User: The target is a DUF4404 family protein from a Chloroflexota bacterium.

Its sequence: MNKQQLHEKLEQLHAELQQAQTVDAGERELLRSLMKDIQELLDRPGDASAHQYHSLGERLSAALLRFELSHPALTASIAQAIDGLNRIGI

The starting nanobody: QVQLQESGGGLVQAGGSLRLSCAASGTISKIKIMGWYRQAPGKERELVAGIIKGGITMYADSVKSRFTISRDNAKNTVYLQMNSLKPEDTAVYYCAARVFYGGLRKYWGQGTQVTVSS

Predicted complex (target, then binder):
């Protein structure tokens, strides 16, 4: 998996995050932060730094924990994105 | 392979405290997330607390401010400090670790019983 394939997975995840329904305030804030981080990476894909990828990895891991039981389909997409980050060395 | 060994469970009066420990062994350098889950009789398993590589912590709303997760990297051990315990905290507590290595892999400990009497 390369960076292009990772960004495709992030686009898919961003779309799924937009469709997430009925979350508590903590989940809502995590969703907003995560979508913002993904959008910033996707808007300027050639400018993304290693720090941005590492920060995204940490935020994805937090989201995975938060959503594991409440949004099983979302956790599958989050895990794929984390796997993509691991494959490019993050 | 990751192996997890829990300890520290037991019987305690309401308002009391317990500290659970989870020692990890095996391919521990690949662990990205560790957490504590619990399952009360007749209920589904729920996340209690988690800690990710980098030190960020997360808590279920029901235990926030009363429980603290921490990690001792030298001992490869994650702790759950449980204060102000309530009878509704009675459950089997499980340690879990997640490894991202060609996909998500999740490893569980055996569980340790926590019983909070009124």

Where does the nanobody sit?

Advisor: On a helical face where target Leu64, Leu65 and Ala79 lie among the charged Glu58, Arg66, Glu68 and Asp83. The structures are modeled, and every binding effect is predicted from them, not measured. Numbering is sequential along each chain, and all mutations are in the nanobody.

User: Does binding get worse or better with phenylalanine 100 to threonine?

Advisor: Most likely neither, by prediction. Both side chains at this CDR3 position rest against target Asn86, so the ring seems dispensable. The starting design remains the current lead, and each variant is built on the lead and compared with it.

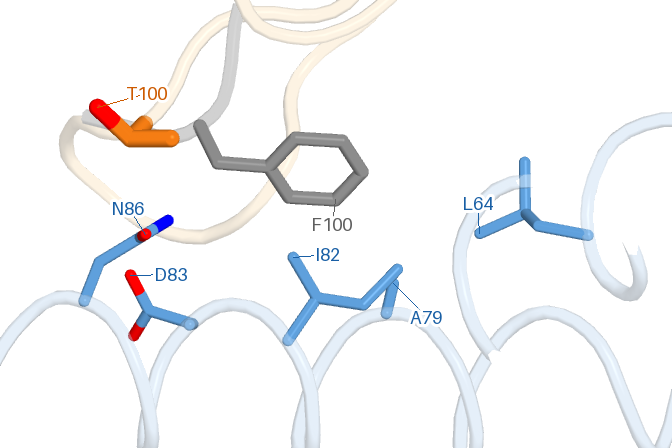
Phenylalanine 100 (gray) to threonine (orange), with target residues including Asp83 and Asn86 in blue. Throughout, dashed lines are the polar contacts of just the one model drawn; some don't hold up in repeat predictions, and the text doesn't count them.

User: What would you expect from glycine 50 to lysine with glycine 102 to serine?

Advisor: Much weaker predicted binding. Gly50 in CDR2 grazes target Leu65, and Gly102 in CDR3 grazes target Arg87. The variant has no reliable pose, so neither mutation can be singled out.

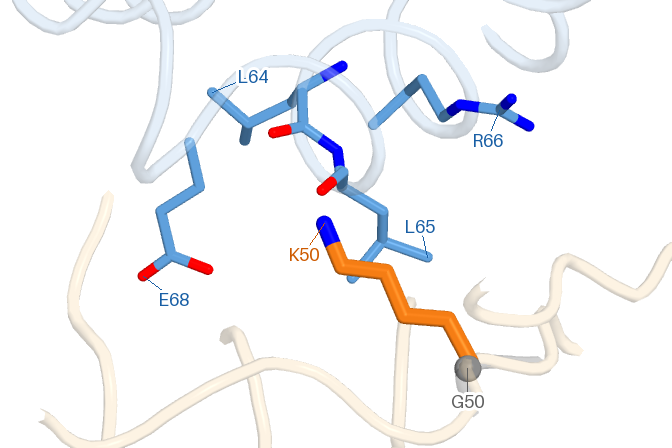
Glycine 50 to lysine, overlaid on the earlier pose near target Leu65 and Arg66.

User: Evaluate isoleucine 52 to histidine with arginine 98 to glutamine.

Advisor: Predicted affinity decreases. Ile52 in CDR2 lies against target Glu58 and Ser61, while Arg98 in CDR3 touches target Leu64 and forms a salt bridge with Glu68. Disturbing either could matter, but the new pose is uncertain.

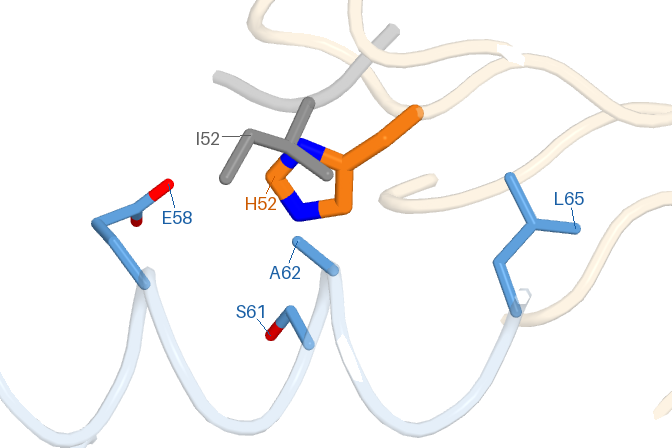
Isoleucine 52 to histidine, near target Glu58 and Ser61.

User: Is isoleucine 52 to histidine with tyrosine 59 to aspartate worse or better?

Advisor: Worse, most likely, and the model finds no dependable placement. Tyr59 in CDR2 only brushes target Arg66. The recurring histidine is a suspect, though it is not isolated.

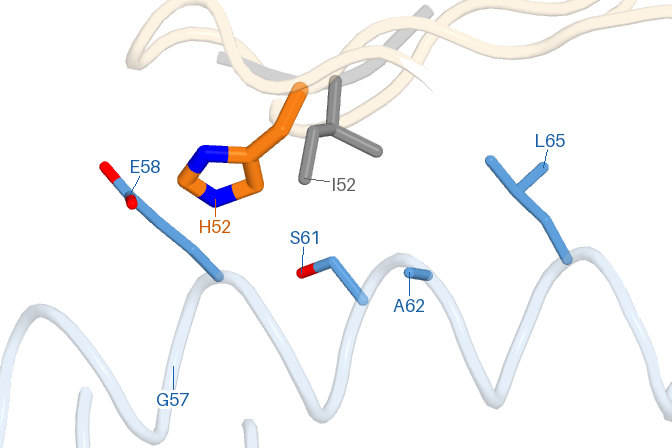
Isoleucine 52 to histidine, with target Gly57, Glu58 and Ser61.

User: What should glycine 102 to alanine do to binding?

Advisor: Probably nothing, the model suggests. A faint contact with target Arg87 disappears, apparently at little cost.

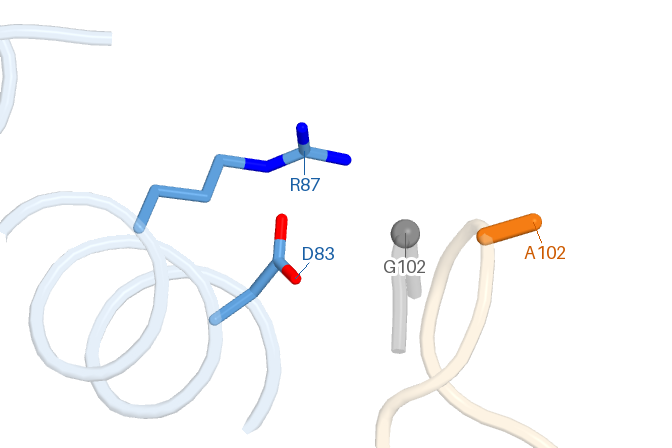
Glycine 102 to alanine, near target Asp83 and Arg87.

User: Evaluate glycine 50 to threonine with glycine 103 to serine.

Advisor: Predicted affinity falls sharply. These glycines lightly touch target Leu65 and Asp83, respectively, and the variant cannot be placed confidently. Glycine permits tight spacing and unusual backbone turns, which may matter, but such faint contacts do not explain the loss.

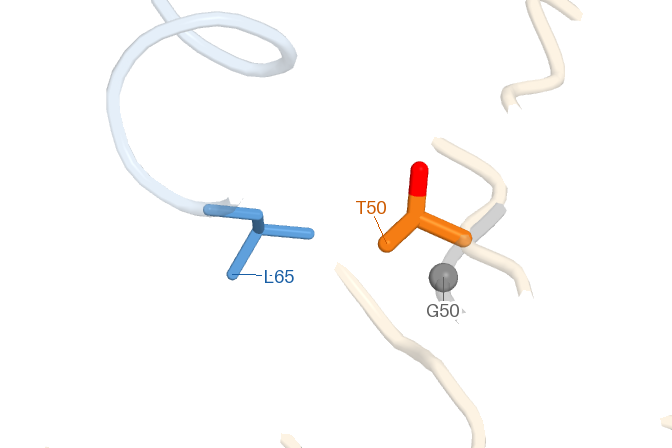
Glycine 50 to threonine, beside target Leu65.

User: Does binding get worse or better with isoleucine 52 to lysine and tyrosine 59 to phenylalanine?

Advisor: Worse, by prediction. Lysine might seem a natural partner for target Glu58, but no convincing pose replaces the isoleucine's packing. Removing the binder's Tyr59 hydroxyl could also contribute.

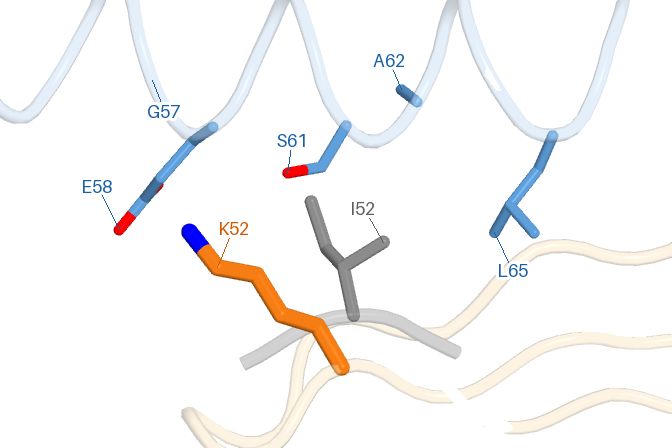
Isoleucine 52 to lysine, near target Glu58 and Ser61.

User: What do you expect from lysine 53 to tyrosine with leucine 104 to phenylalanine?

Advisor: Probably no change in modeled binding. Tyr53 in CDR2 reaches target His54, whereas lysine has no stable partner. Phe104 in CDR3 meets target Ala79 just as leucine does. Together, the rings bring no evident benefit.

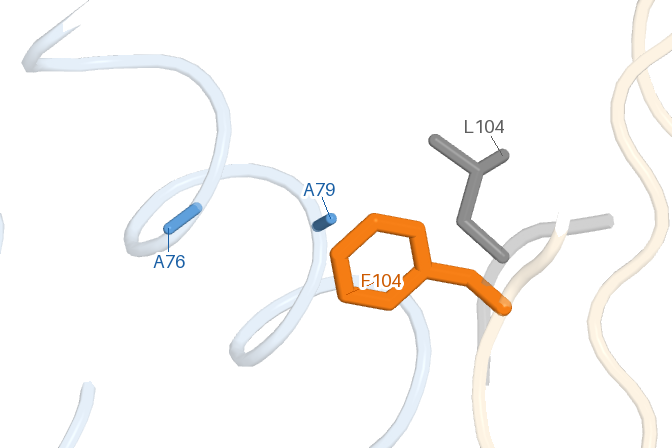
Leucine 104 to phenylalanine, beside target Ala76 and Ala79.

User: Evaluate isoleucine 33 to leucine with phenylalanine 100 to tyrosine.

Advisor: No discernible effect on predicted affinity. Leu33 in CDR1 preserves the packing against target Ser61 and Leu65. Tyr100 keeps the contact with target Asn86 and adds packing and a hydrogen bond to Asp83, without a net gain.

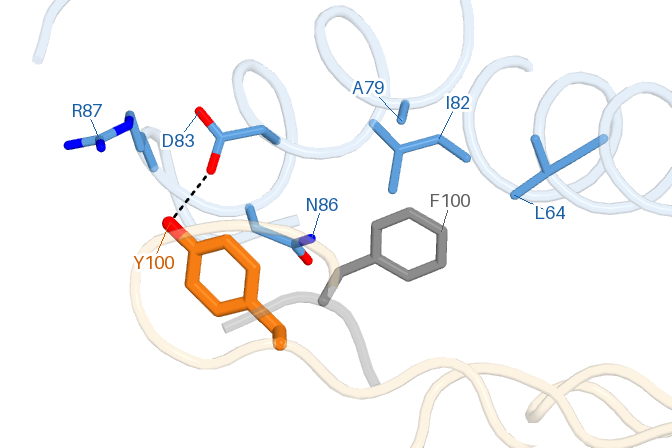
Phenylalanine 100 to tyrosine, with target Asp83, Asn86 and Arg87.

User: Is phenylalanine 100 to tyrosine alone worse or better?

Advisor: Most likely neither. The modeled ring still leans on target Asn86, but the hydrogen bond to Asp83 is absent, suggesting that bond is not dependable.

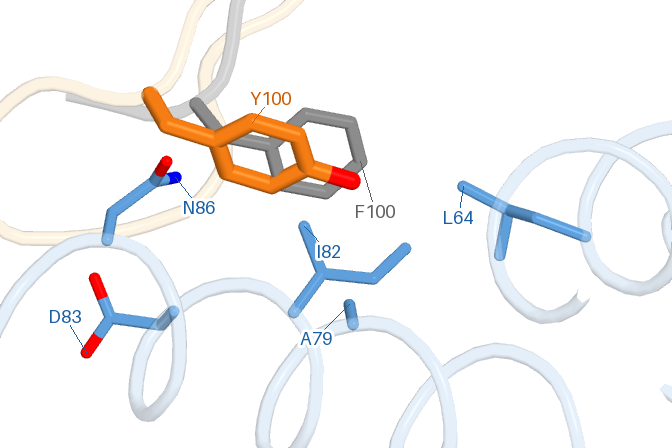
Phenylalanine 100 to tyrosine, near target Ile82, Asp83 and Asn86.

User: What would glycine 50 to glutamate with isoleucine 56 to valine do?

Advisor: Probably nothing to predicted binding strength, although the pose shifts. Glu50 presses against target Leu65, close to the like charge of Glu68, and CDR2 position 56 moves from target Glu58 to Ala62. Binder Tyr37 loses its hydrogen bond to target Glu68, while the backbone of binder Tyr101 gains one to Asp83. Gains and losses may cancel.

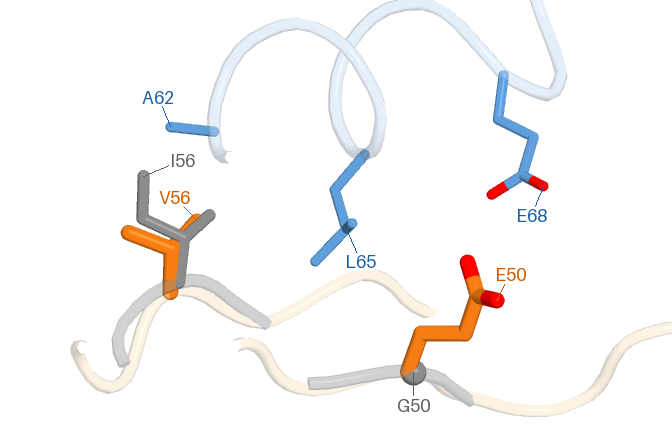
Glycine 50 to glutamate and isoleucine 56 to valine near target Ala62, Leu65 and Glu68, with the old binder overlaid on the new pose.

User: Evaluate isoleucine 33 to valine with leucine 104 to glycine.

Advisor: Predicted affinity decreases. Ile33 covers target Ser61 and Leu65, and Leu104 covers Ala79. Shrinking both plausibly removes useful nonpolar surface, though there is no trustworthy pose to confirm it.

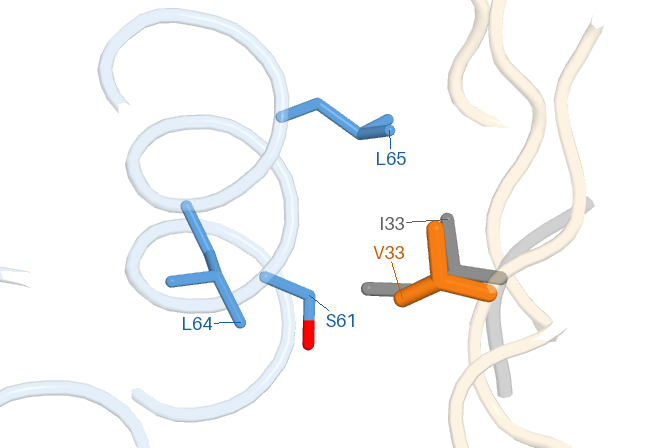
Isoleucine 33 to valine, near target Ser61, Leu64 and Leu65.

User: Is glycine 54 to lysine with arginine 98 to isoleucine worse or better?

Advisor: Worse, the model suggests. Gly54 in CDR2 has no lasting target contact, and isoleucine cannot reproduce arginine's salt bridge to target Glu68. With the pose unresolved, either mutation could be responsible.

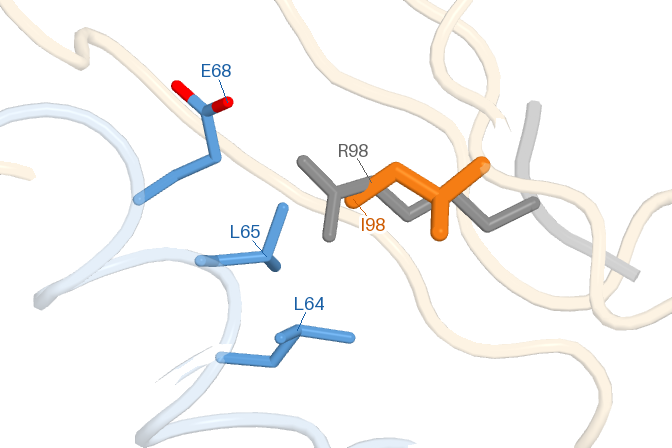
Arginine 98 to isoleucine, near target Leu64, Leu65 and Glu68.

User: What should isoleucine 52 to arginine do to binding?

Advisor: Probably weaken it, by prediction. Packing against target Glu58 and Ser61 gives way to an uncertain pose. Alongside histidine and lysine, this single mutation suggests that long or bulky side chains fit poorly here, even with a complementary charge.

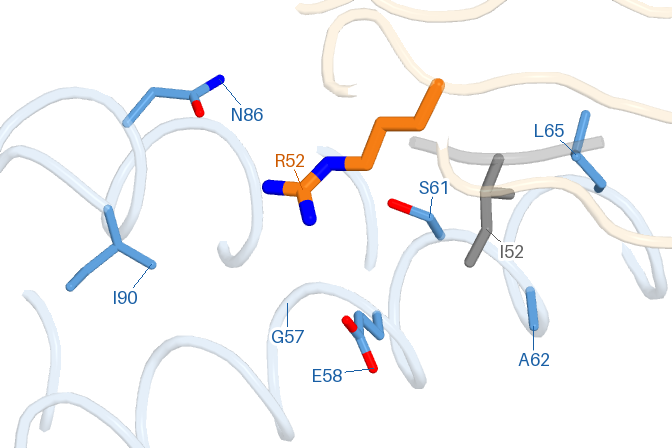
Isoleucine 52 to arginine, with target Glu58, Ser61 and Leu65.

User: Evaluate isoleucine 52 to lysine with glycine 103 to leucine.

Advisor: Predicted affinity drops steeply, and no clear pose emerges. Lysine again replaces the isoleucine at target Glu58 and Ser61, while leucine adds bulk near target Asp83. Both variants replacing Gly103 fare very badly, hinting that the loop needs it, though neither isolates it.

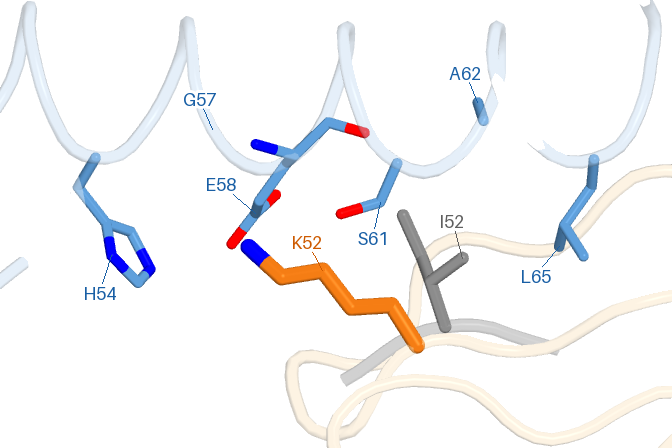
Isoleucine 52 to lysine, with target His54, Glu58 and Ser61.

User: Does binding get worse or better with isoleucine 52 to threonine?

Advisor: Better, by prediction, and this becomes the current lead. Thr52 stays against target Ser61 and hydrogen bonds to Glu58, as does the backbone of binder Gly54. Binder Met58 loses contact with target Ala62. A small hydroxyl-bearing side chain seems to satisfy the carboxylate without crowding it.

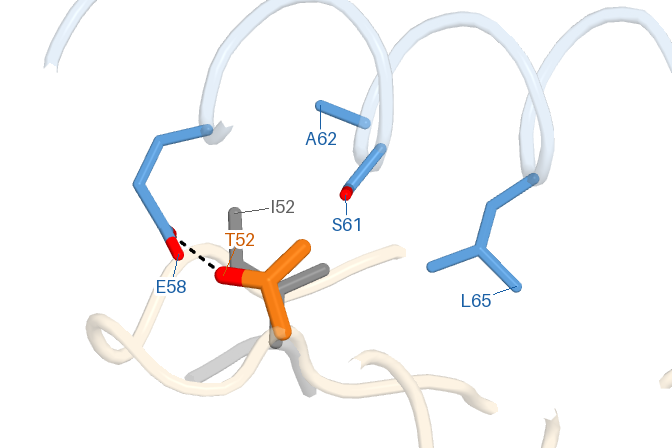
Isoleucine 52 to threonine, beside target Glu58 and Ser61.

User: What do you expect from adding isoleucine 31 to asparagine and methionine 58 to glutamate?

Advisor: Stronger predicted binding, so both join the current lead. Position 31 in CDR1 has no consistent target contact before or after. The binder's new Glu58, in CDR2, lies against target Leu65 and Arg66 as methionine does, and its charge may suit that arginine. Binder Phe100 gains contact with target Arg87, while Gly103 loses a backbone hydrogen bond to target Asp83. Neither mutation can take sole credit.

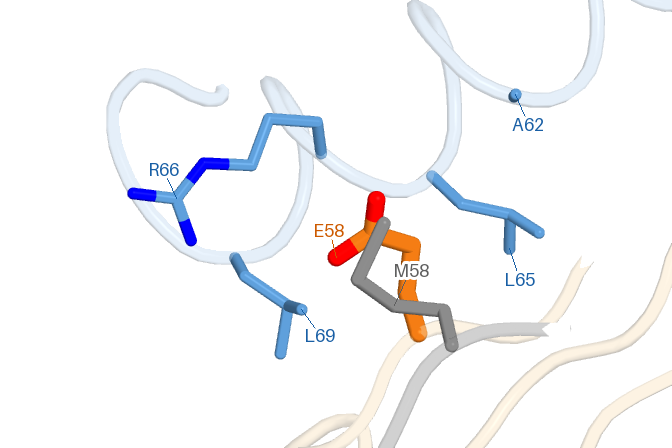
Methionine 58 to glutamate, near target Leu65 and Arg66.

User: Evaluate lysine 53 to proline.

Advisor: No discernible effect on predicted affinity, so the current lead stands. Either residue only skims target Glu58. Contacts elsewhere reshuffle: binder Phe100 trades target Arg87 for Ile82, and binder Lys32 loses its hydrogen bond to Asn86.

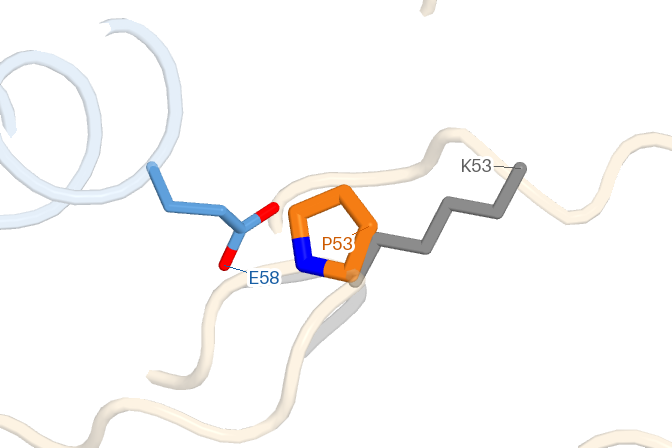
Lysine 53 to proline, beside target Glu58.

User: Is arginine 98 to leucine with phenylalanine 100 to threonine worse or better?

Advisor: Better, by prediction, and both enter the current lead. Leu98 gives up the salt bridge to target Glu68 and only grazes Leu64 and Leu65. Thr100 settles against target Ala79 and Ile82, whereas phenylalanine meets Asp83, Asn86 and Arg87. The backbone of binder Gly102 gains a hydrogen bond to target Asp83, and binder Leu104 exchanges target Ile82 for Thr75.

CDR3 seems to reseat itself. Thr100 alone is neutral in the starting design, and the other Arg98 replacements occur in losing pairs, so the benefit may depend on this combination or on the earlier mutations.

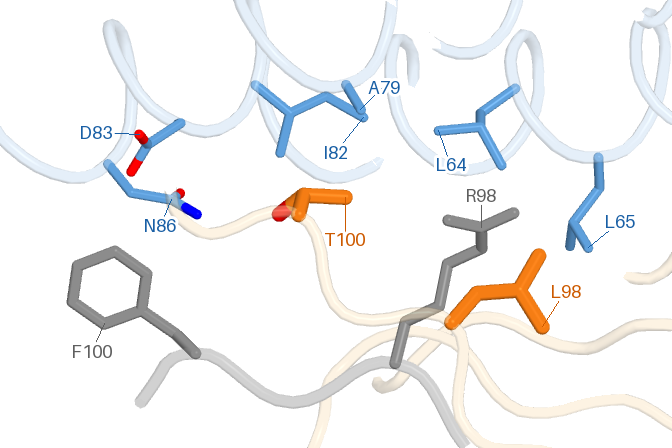
Arginine 98 to leucine and phenylalanine 100 to threonine near target Leu64, Leu65, Ala79 and Ile82, with the old binder overlaid on the new pose.

User: Which design is best overall?

Advisor: That variant, carrying Asn31, Thr52, Glu58, Leu98 and Thr100. It is predicted to bind far better than the start, with a confidently modeled interface.

Its sequence: QVQLQESGGGLVQAGGSLRLSCAASGTISKNKIMGWYRQAPGKERELVAGITKGGITEYADSVKSRFTISRDNAKNTVYLQMNSLKPEDTAVYYCAALVTYGGLRKYWGQGTQVTVSS

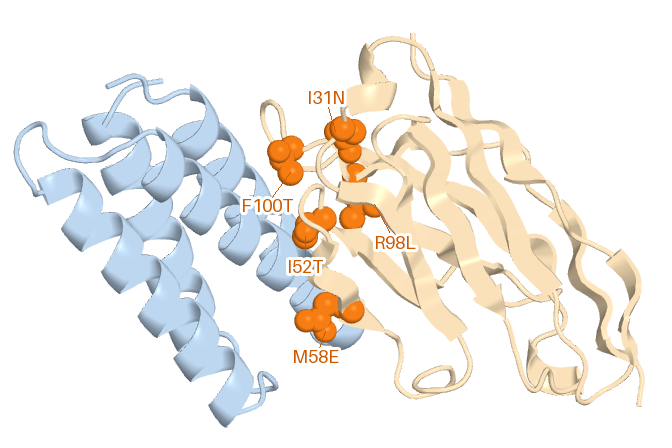
The final complex, with the target pale blue, the binder pale orange and the changed side chains as orange spheres.

User: What does this target want from a binder?

Advisor: The predictions favor a small hydrogen bond donor at binder position 52, facing target Glu58. Threonine there is the only improvement traced to a single mutation. They also favor glutamate at binder position 58 beside target Arg66, and leucine at 98 with a compact threonine at 100, though that evidence comes from paired mutations.

Nonpolar packing comes from binder Ile33 on target Leu65, Leu47 on Leu69, Ile56 on Ala62 and Leu104 on Thr75 and Ala79. Among the polar contacts, binder Tyr37 and Lys106 hold target Glu68, Lys32 bonds to target Asn86, and the backbones of Gly54 and Gly102 bond to target Glu58 and Asp83.

The predictions argue against long or bulky residues at 52, against shrinking 33 and 104 together and, less certainly, against replacing Gly103. Changes at Gly50 look risky, although glutamate is tolerated in a shifted pose. Extra aromatic bulk at 53 and 104 brings no predicted gain.